A leucine lies exposed midway along a target helix, offering a greasy patch among polar and positively charged side chains. The target is a transporter from Flavobacteriaceae, possibly just one domain of it, and the binder is a 93-residue minibinder.

Target sequence: MKRDITDAKDNFENRLKVFQLREQNVITATNNYNGSNERYKLGQITSVKLRQAQLNLLNAKTSKNLAKYNAKLAESQLLQLIGQLLHT

Starting binder: SSISELIEDLGLVQSIFSSSGPSPFSLSEIAKAIKVLLKEALVETKNDKKIQKLLKKLQKIADDASDDEDDEQEFFNKFKKVFPELAEVPANQ

Here is the predicted structure of the unmutated complex.
Amino acid sequence: MKRDITDAKDNFENRLKVFQLREQNVITATNNYNGSNERYKLGQITSVKLRQAQLNLLNAKTSKNLAKYNAKLAESQLLQLIGQLLHT
Amino acid sequence: SSISELIEDLGLVQSIFSSSGPSPFSLSEIAKAIKVLLKEALVETKNDKKIQKLLKKLQKIADDASDDEDDEQEFFNKFKKVFPELAEVPANQ
């Protein structure tokens, strides 16, 4: 029980760290997409290059949402174990 | 809000399919990404019947595409009919 709570806490903290890193990746990918879009409008890059930036941003956004979900699951598991300890 | 974030994410999807040329991703992969993006918004807006109806339409469109029932043209034709309605709703809130 006590070791299980420590493990669940570590897992939650690790999942939260991954989510925070994915948030930063979205910021970076968004900046890259916005820059690519402006250069495309100016005729400085091809549509292939713009599309690569679009898809990279979509992947960053989906990865962030999955990491957020995984962190929420880990938090719920931790809170469940804490609740079990407090009732025993 | 998660709905405002979803509208931005779906705007990106619309841009991907509006661009000419071959996509490096399969339609099934894009459809699965849309399902992931919809998860939080479906929960958050469960009390707004208009938004729920639109989100469930998008979910069905993504399900059909990920099950290989529609090609890219059918998917995009369905998507572009639903997404503009969703994008207009938060402007009144």

That leucine is target L58, and the binder's first and second helices both rest on it. Every structure and binding effect here comes from computation, not measurement. Each trial makes swaps in the reference, the best binder so far.

## Trial 1: Positions 23 and 25

Q: Loop residue S23 grazes target R51, and F25 in helix 2 rests on target L55. Is the S23W, F25Q variant better, worse or the same for binding?

A: About the same, by prediction, so the reference stays. W23 still only grazes R51, and Q25 brushes target L55 and N59. The phenylalanine's packing seems dispensable here.

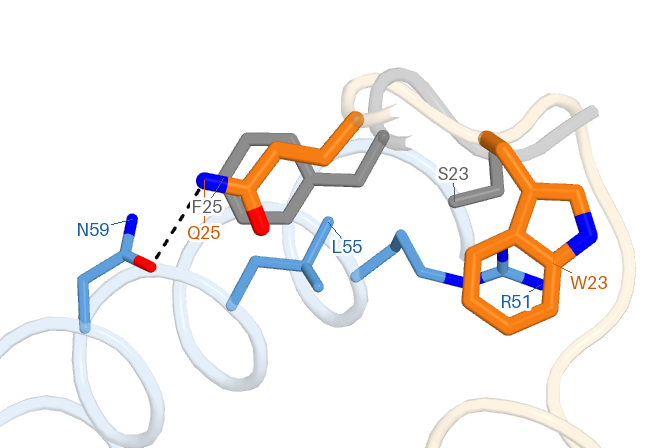
F25Q and S23W near target R51, L55 and N59, with old side chains gray, new ones orange and target residues blue. These views use one predicted model apiece and draw its polar contacts as dashes; a bond that most other predictions lack is treated as absent in the text.

## Trial 2: Positions 39 and 40

Q: In helix 2, K39 has no steady contact, while E40 forms salt bridges with target K68 and K72. Where does K39S, E40F stand against the reference?

A: Behind it in predicted binding. No reliable pose emerges, so lost charge pairing and added bulk are only suspects.

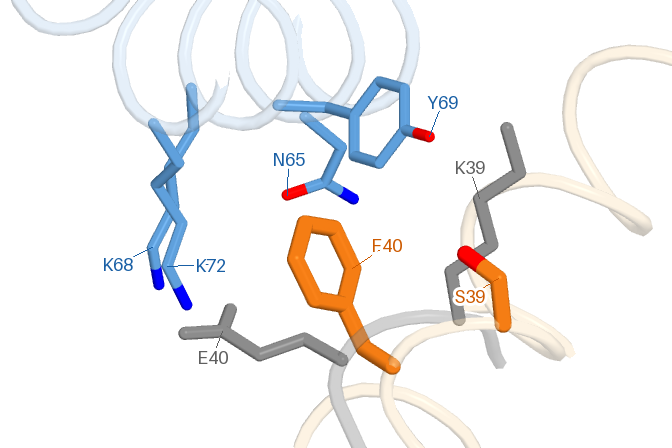
E40F and K39S, with target K68, Y69 and K72.

## Trial 3: Position 12

Q: L12 in helix 1 nestles against target Q54, L57, L58 and K61. Keep or cut L12F?

A: Keep; predicted binding improves greatly, and this becomes the reference. F12 retains those neighbours and also reaches target Y33. The larger, flat ring probably fills a hydrophobic space that leucine only partly occupies. Binder E5 also gains a salt bridge to target K68.

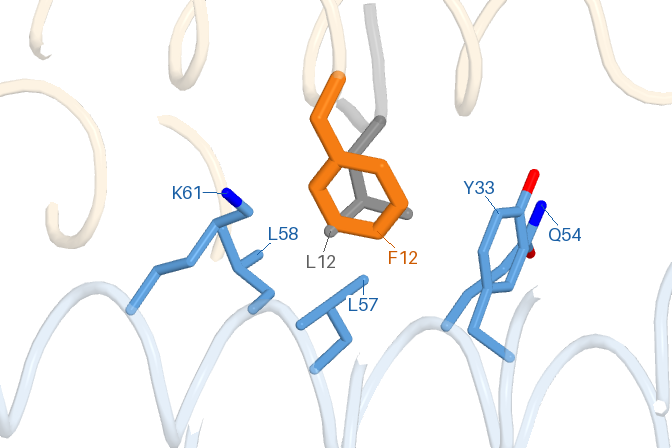
L12F among target Y33, Q54, L57, L58 and K61.

## Trial 4: Position 40

Q: E40 lies against target K68 and K72, pairing with their charges. Does E40Q weaken or strengthen the grip?

A: Neither; the predicted grip is essentially unchanged, and the reference stays. Q40 still leans on K68, but its salt bridges vanish, as does that from binder E44 to K72. These pairs may be worth little because water competes for them.

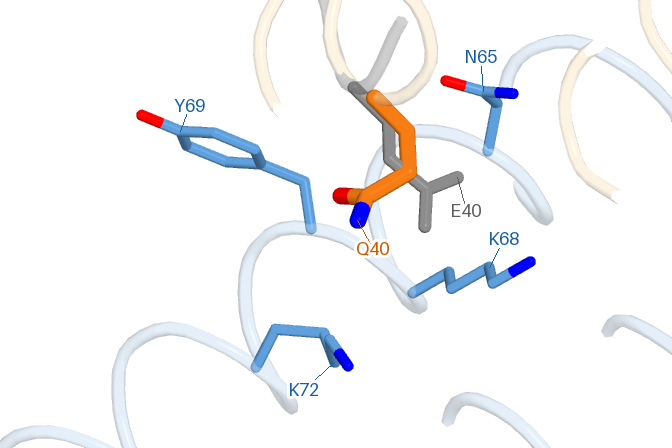
E40Q beside target K68, Y69 and K72.

## Trial 5: Positions 33 and 40

Q: A33 in helix 2 touches target L58, and E40 pairs with target K68 and K72. Could A33V with E40K weaken the interaction?

A: Yes, it is predicted to weaken it greatly. There is no trustworthy pose. Lysine may be repelled by the target's lysines, or branched valine may crowd L58; this trial cannot separate the two.

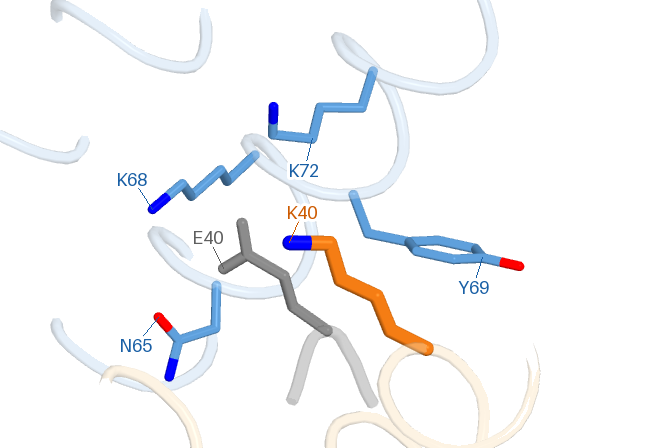
E40K, with target K68, Y69 and K72.

## Trial 6: Positions 1 and 19

Q: Terminal S1 has no steady contact, and loop residue S19 hydrogen-bonds to target Q54. What do S1D and S19T do to complex formation?

A: They are predicted to leave it about unaffected and are not carried forward. D1 stays free. T19 keeps the Q54 bond, as suits another hydroxyl side chain, and adds packing and a backbone hydrogen bond with target R51, to no evident benefit.

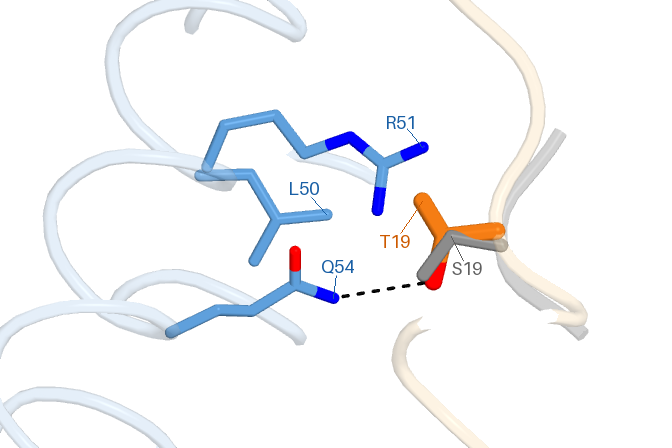
S19T near target L50, R51 and Q54.

## Trial 7: Position 33

Q: The methyl group of A33 sits against target L58. Is A33N better, worse or the same?

A: Worse, in the prediction. Yet N33 touches target L58 and T62 and hydrogen-bonds to target N59 and T62. Burying an amide means stripping away its water, and in this pose the new bonds may not repay that cost.

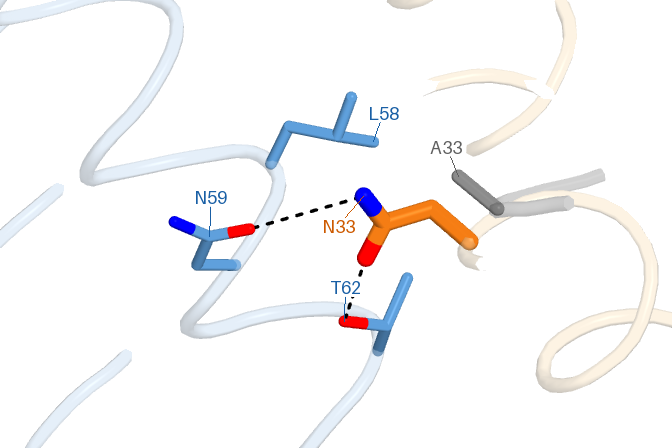
A33N beside target L58, N59 and T62.

## Trial 8: Positions 1 and 33

Q: S1 is free of the target, and A33 meets target L58. Where does S1D with A33N stand?

A: Far behind the reference in predicted binding. N33 makes the same contacts as before, and D1 makes no lasting ones, so the contacts do not explain the steeper fall.

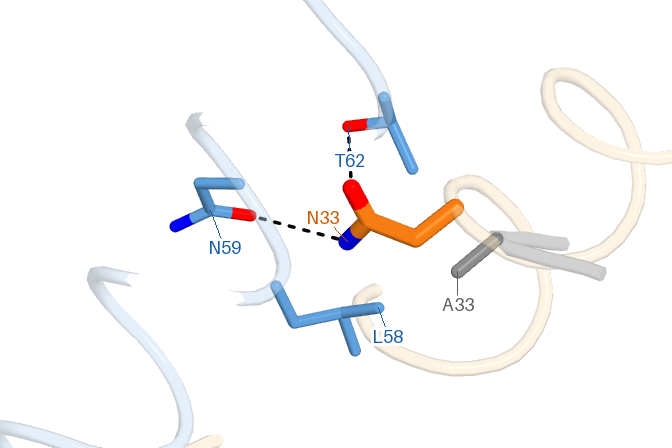
A33N with target L58, N59 and T62.

## Trial 9: Positions 26 and 40

Q: S26 in helix 2 has no steady contact, while E40 pairs with target K68 and K72. Keep or cut S26E with E40V?

A: Keep; predicted binding improves, and both enter the reference. E26 has no steady partner yet. V40 rests on target K68, Y69 and K72, and binder K39 and V43 now reach Y69 too. Compact valine may let the helix settle onto the tyrosine, though neither swap is tested alone.

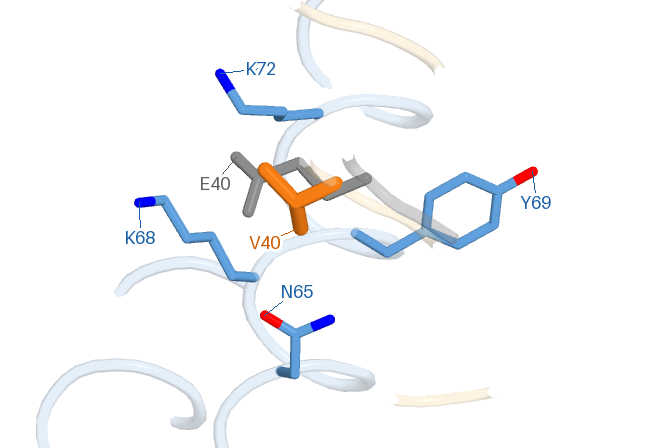
E40V against target K68, Y69 and K72.

## Trial 10: Positions 9 and 24

Q: D9 in helix 1 forms a salt bridge with target K61, and P24 in helix 2 leans on target R51. Do D9S and P24M weaken or strengthen the grip?

A: They weaken it greatly, as modelled. S9 only skims target L58 and K61, and M24 loses contact. The pose shifts, parting binder F12 from K61 and binder F25 from target L55 and L58. The aspartate's charge, the proline's rigidity or both may have held the binder in register.

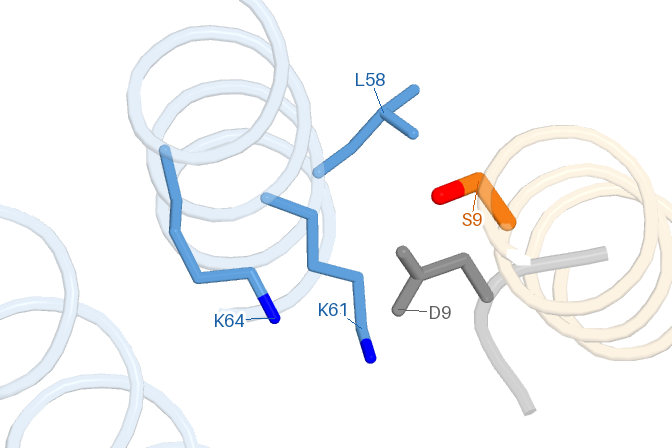
D9S near target L58, K61 and K64.

## Trial 11: Positions 15 and 33

Q: S15 in helix 1 grazes target Y33 and Q54, and binder A33 touches target L58. Could S15E with A33N weaken the interaction?

A: Unlikely; it is predicted to strengthen it, and both swaps join the reference. E15 makes a backbone hydrogen bond with Q54, while N33 fits against L58 and bonds to target N59 and T62. The binder shifts, bringing its S2 to target K72, L6 to target N65 and V13 to L58. Since A33N loses ground earlier, its value probably depends on this pose, on E15 or on the swaps at 26 and 40.

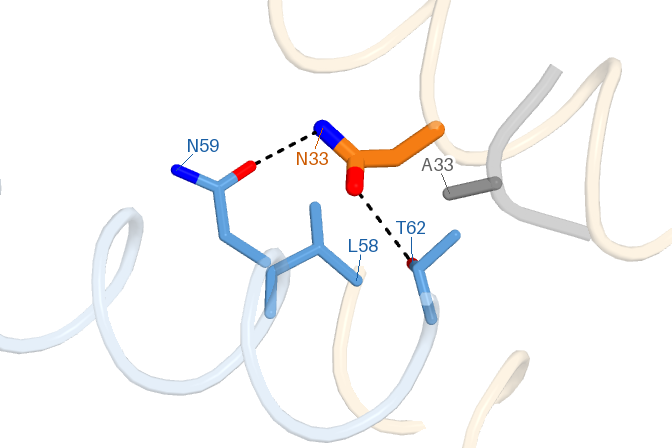
A33N facing target L58, N59 and T62.

## Trial 12: Positions 12 and 15

Q: F12 contacts target Y33, Q54, L57, L58 and K61, and E15 has its backbone bond with Q54. What do F12L and E15L do to complex formation?

A: It is predicted to be disfavoured. L12 reaches only L57 and L58, and L15 merely brushes Y33 and Q54. This fits the earlier advantage of the ring at 12, though E15L may share the blame.

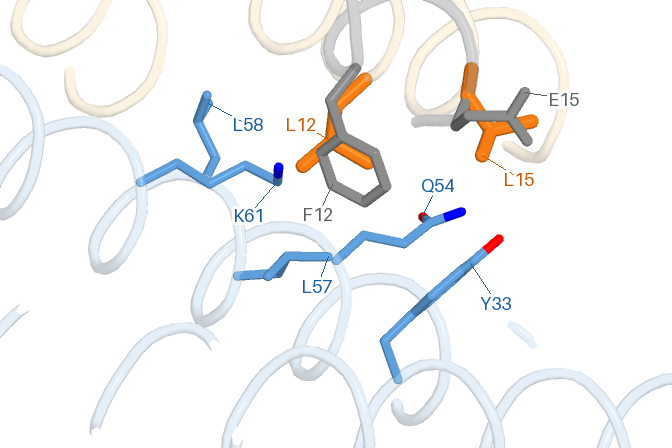
F12L and E15L near target Y33, Q54, L57, L58 and K61.

## Trial 13: Positions 5 and 30

Q: E5 in helix 1 pairs with target K64 and K68, and I30 in helix 2 covers target L55 and L58. Is E5R, I30L better, worse or the same?

A: Far worse, by prediction. R5 puts positive charge near K68, and L30, branched differently from isoleucine, hardly reaches the target's leucines. Repulsion and looser packing are both plausible causes.

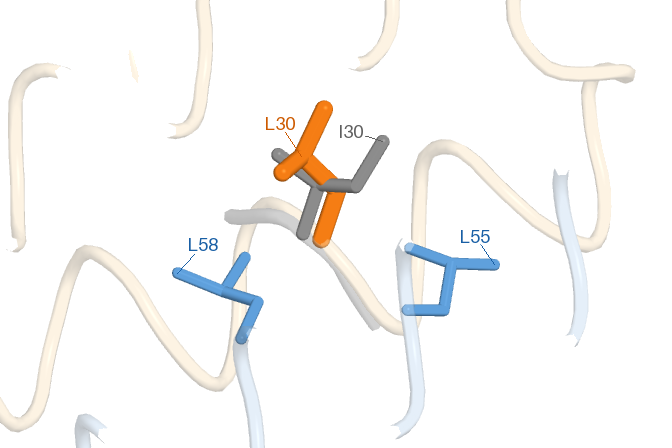
I30L beside target L55 and L58.

## Trial 14: Position 22

Q: Loop residue P22 only grazes target R51. Where does P22D stand?

A: Far behind the reference in predicted binding. D22 finds no steady partner. Binder E15 loses its bond to target Q54, S19 leaves target Y40, and S20 releases target S47, though other contacts form. Proline restricts the backbone, so it probably shapes the loop for its neighbours.

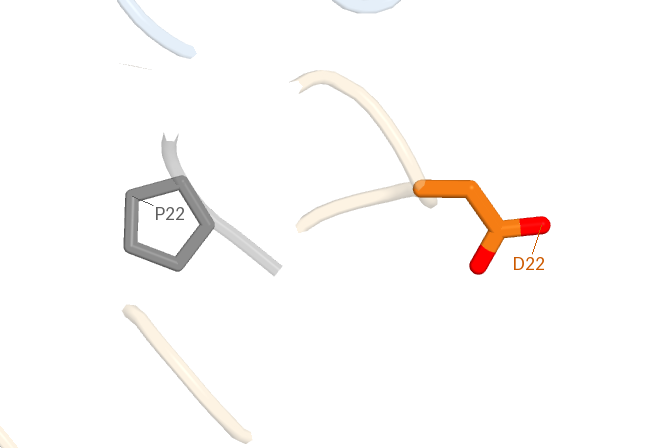
P22D, with the old binder laid onto the new pose and no target residue close enough to draw.

## Trial 15: Positions 13 and 22

Q: V13 in helix 1 rests on target L58, and P22 skims target R51. Keep or cut V13G with P22A?

A: Cut; predicted binding worsens. G13 scarcely meets L58, and glycine tends to loosen helices. A22 does settle against R51, but the same contacts with target Q54, Y40 and S47 disappear as with P22D, again suggesting a structural role for proline.

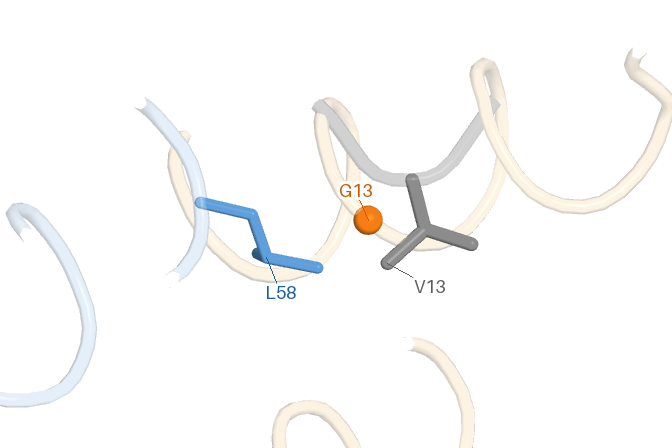
V13G next to target L58.

## Trial 16: Positions 6 and 19

Q: L6 in helix 1 lies against target N65, and S19 against target Y40. Do L6Y and S19G weaken or strengthen the grip?

A: They are predicted to weaken it greatly. Y6 still meets N65, but G19 loses contact, and binder S20 gives up hydrogen bonds to target S47 and R51. Glycine may leave the loop too flexible, although the bulkier tyrosine could also contribute.

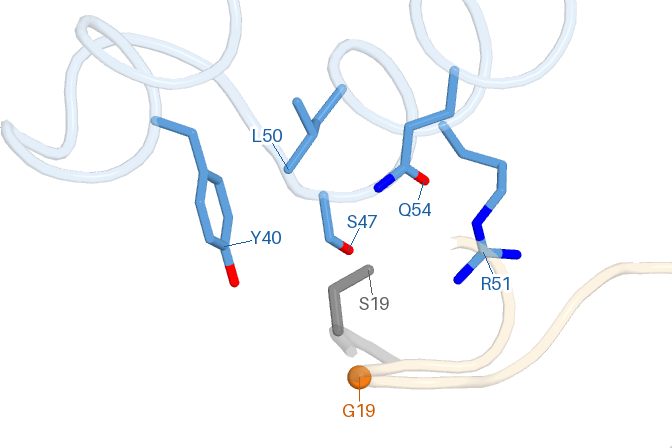
S19G near target Y40, S47, R51 and Q54.

## Trial 17: Positions 29 and 44

Q: In helix 2, E29 hydrogen-bonds to target N59, while E44 touches target Y69 and pairs with target K72. Could E29R with E44S weaken the interaction?

A: Unlikely; predicted binding stays similar, and the reference stands. R29 lies on target L55 instead, and S44 just brushes Y69. The lost polar contacts may be minor, or the new packing may offset them.

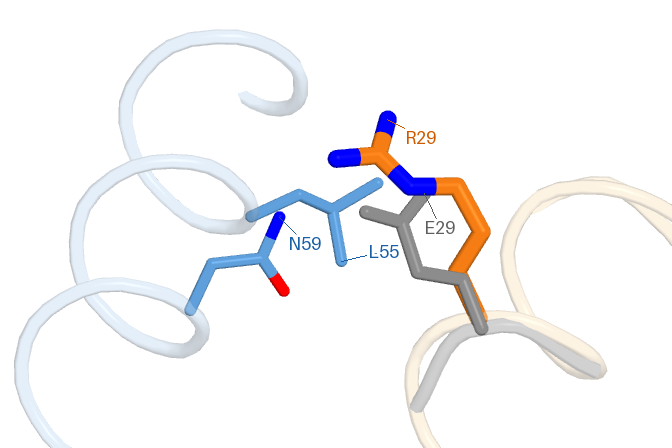
E29R near target L55 and N59.

## Trial 18: Positions 15 and 33

Q: E15 has a backbone bond with target Q54, and N33 touches target L58 and bonds to target N59 and T62. What do E15T and N33H do to complex formation?

A: It is predicted to be strongly disfavoured. T15 loses contact. H33 keeps L58 and T62 and reaches target K61, but abandons N59. Binder S2, L6 and D9 also lose contacts, so the larger ring may displace helix 1, or threonine, a poor helix former, may unsettle it.

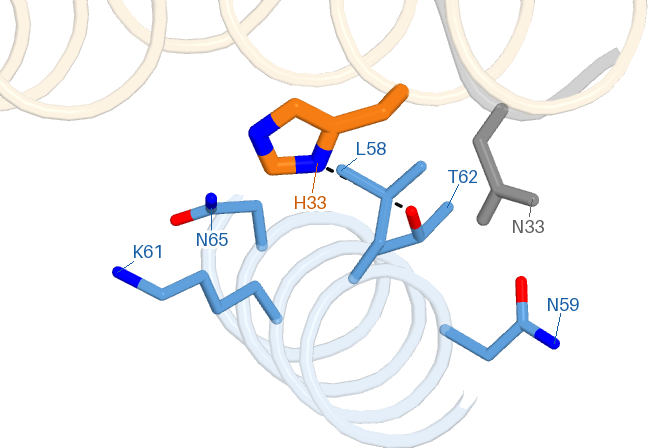
N33H among target L58, N59, K61 and T62.

## What the target wants

The best design comes from trial 11. It carries L12F, S15E, S26E, A33N and E40V, and is predicted to bind far better than the start, with a confidently modelled interface.

Final binder: SSISELIEDLGFVQEIFSSSGPSPFELSEIAKNIKVLLKVALVETKNDKKIQKLLKKLQKIADDASDDEDDEQEFFNKFKKVFPELAEVPANQ

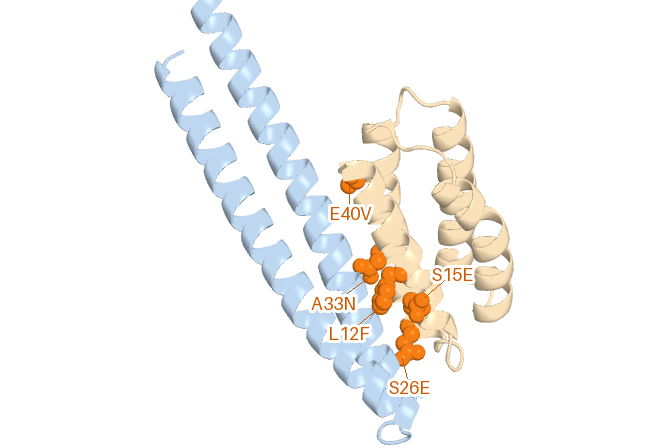
The whole final complex, with the target pale blue, the binder pale orange and side chains that differ from the start as orange spheres.

Above all, the predictions favor hydrophobic cover around target L58. Binder F12, which extends to target Y33, has the clearest support, with V13, I16 and I30 completing the patch. Further along, they favor compact V40 against target L66 and Y69.

They also favor acids facing the target's positive charges: binder E5 and D9 by target K61, K64 and K68, and E26, which pairs with target R51 in the final model. Acids at binder 29, 40 and 44 appear optional. N33 suits target N59 and T62 only in the later design, alongside E15.

In the binder's loop, the predictions favor proline at 22 and a small hydroxyl side chain at 19. Avoid aspartate at 22 and, more tentatively because these swaps come paired with others, positive charge at 5 or 40, glycine at 13 or 19, and rings at 33 or 40.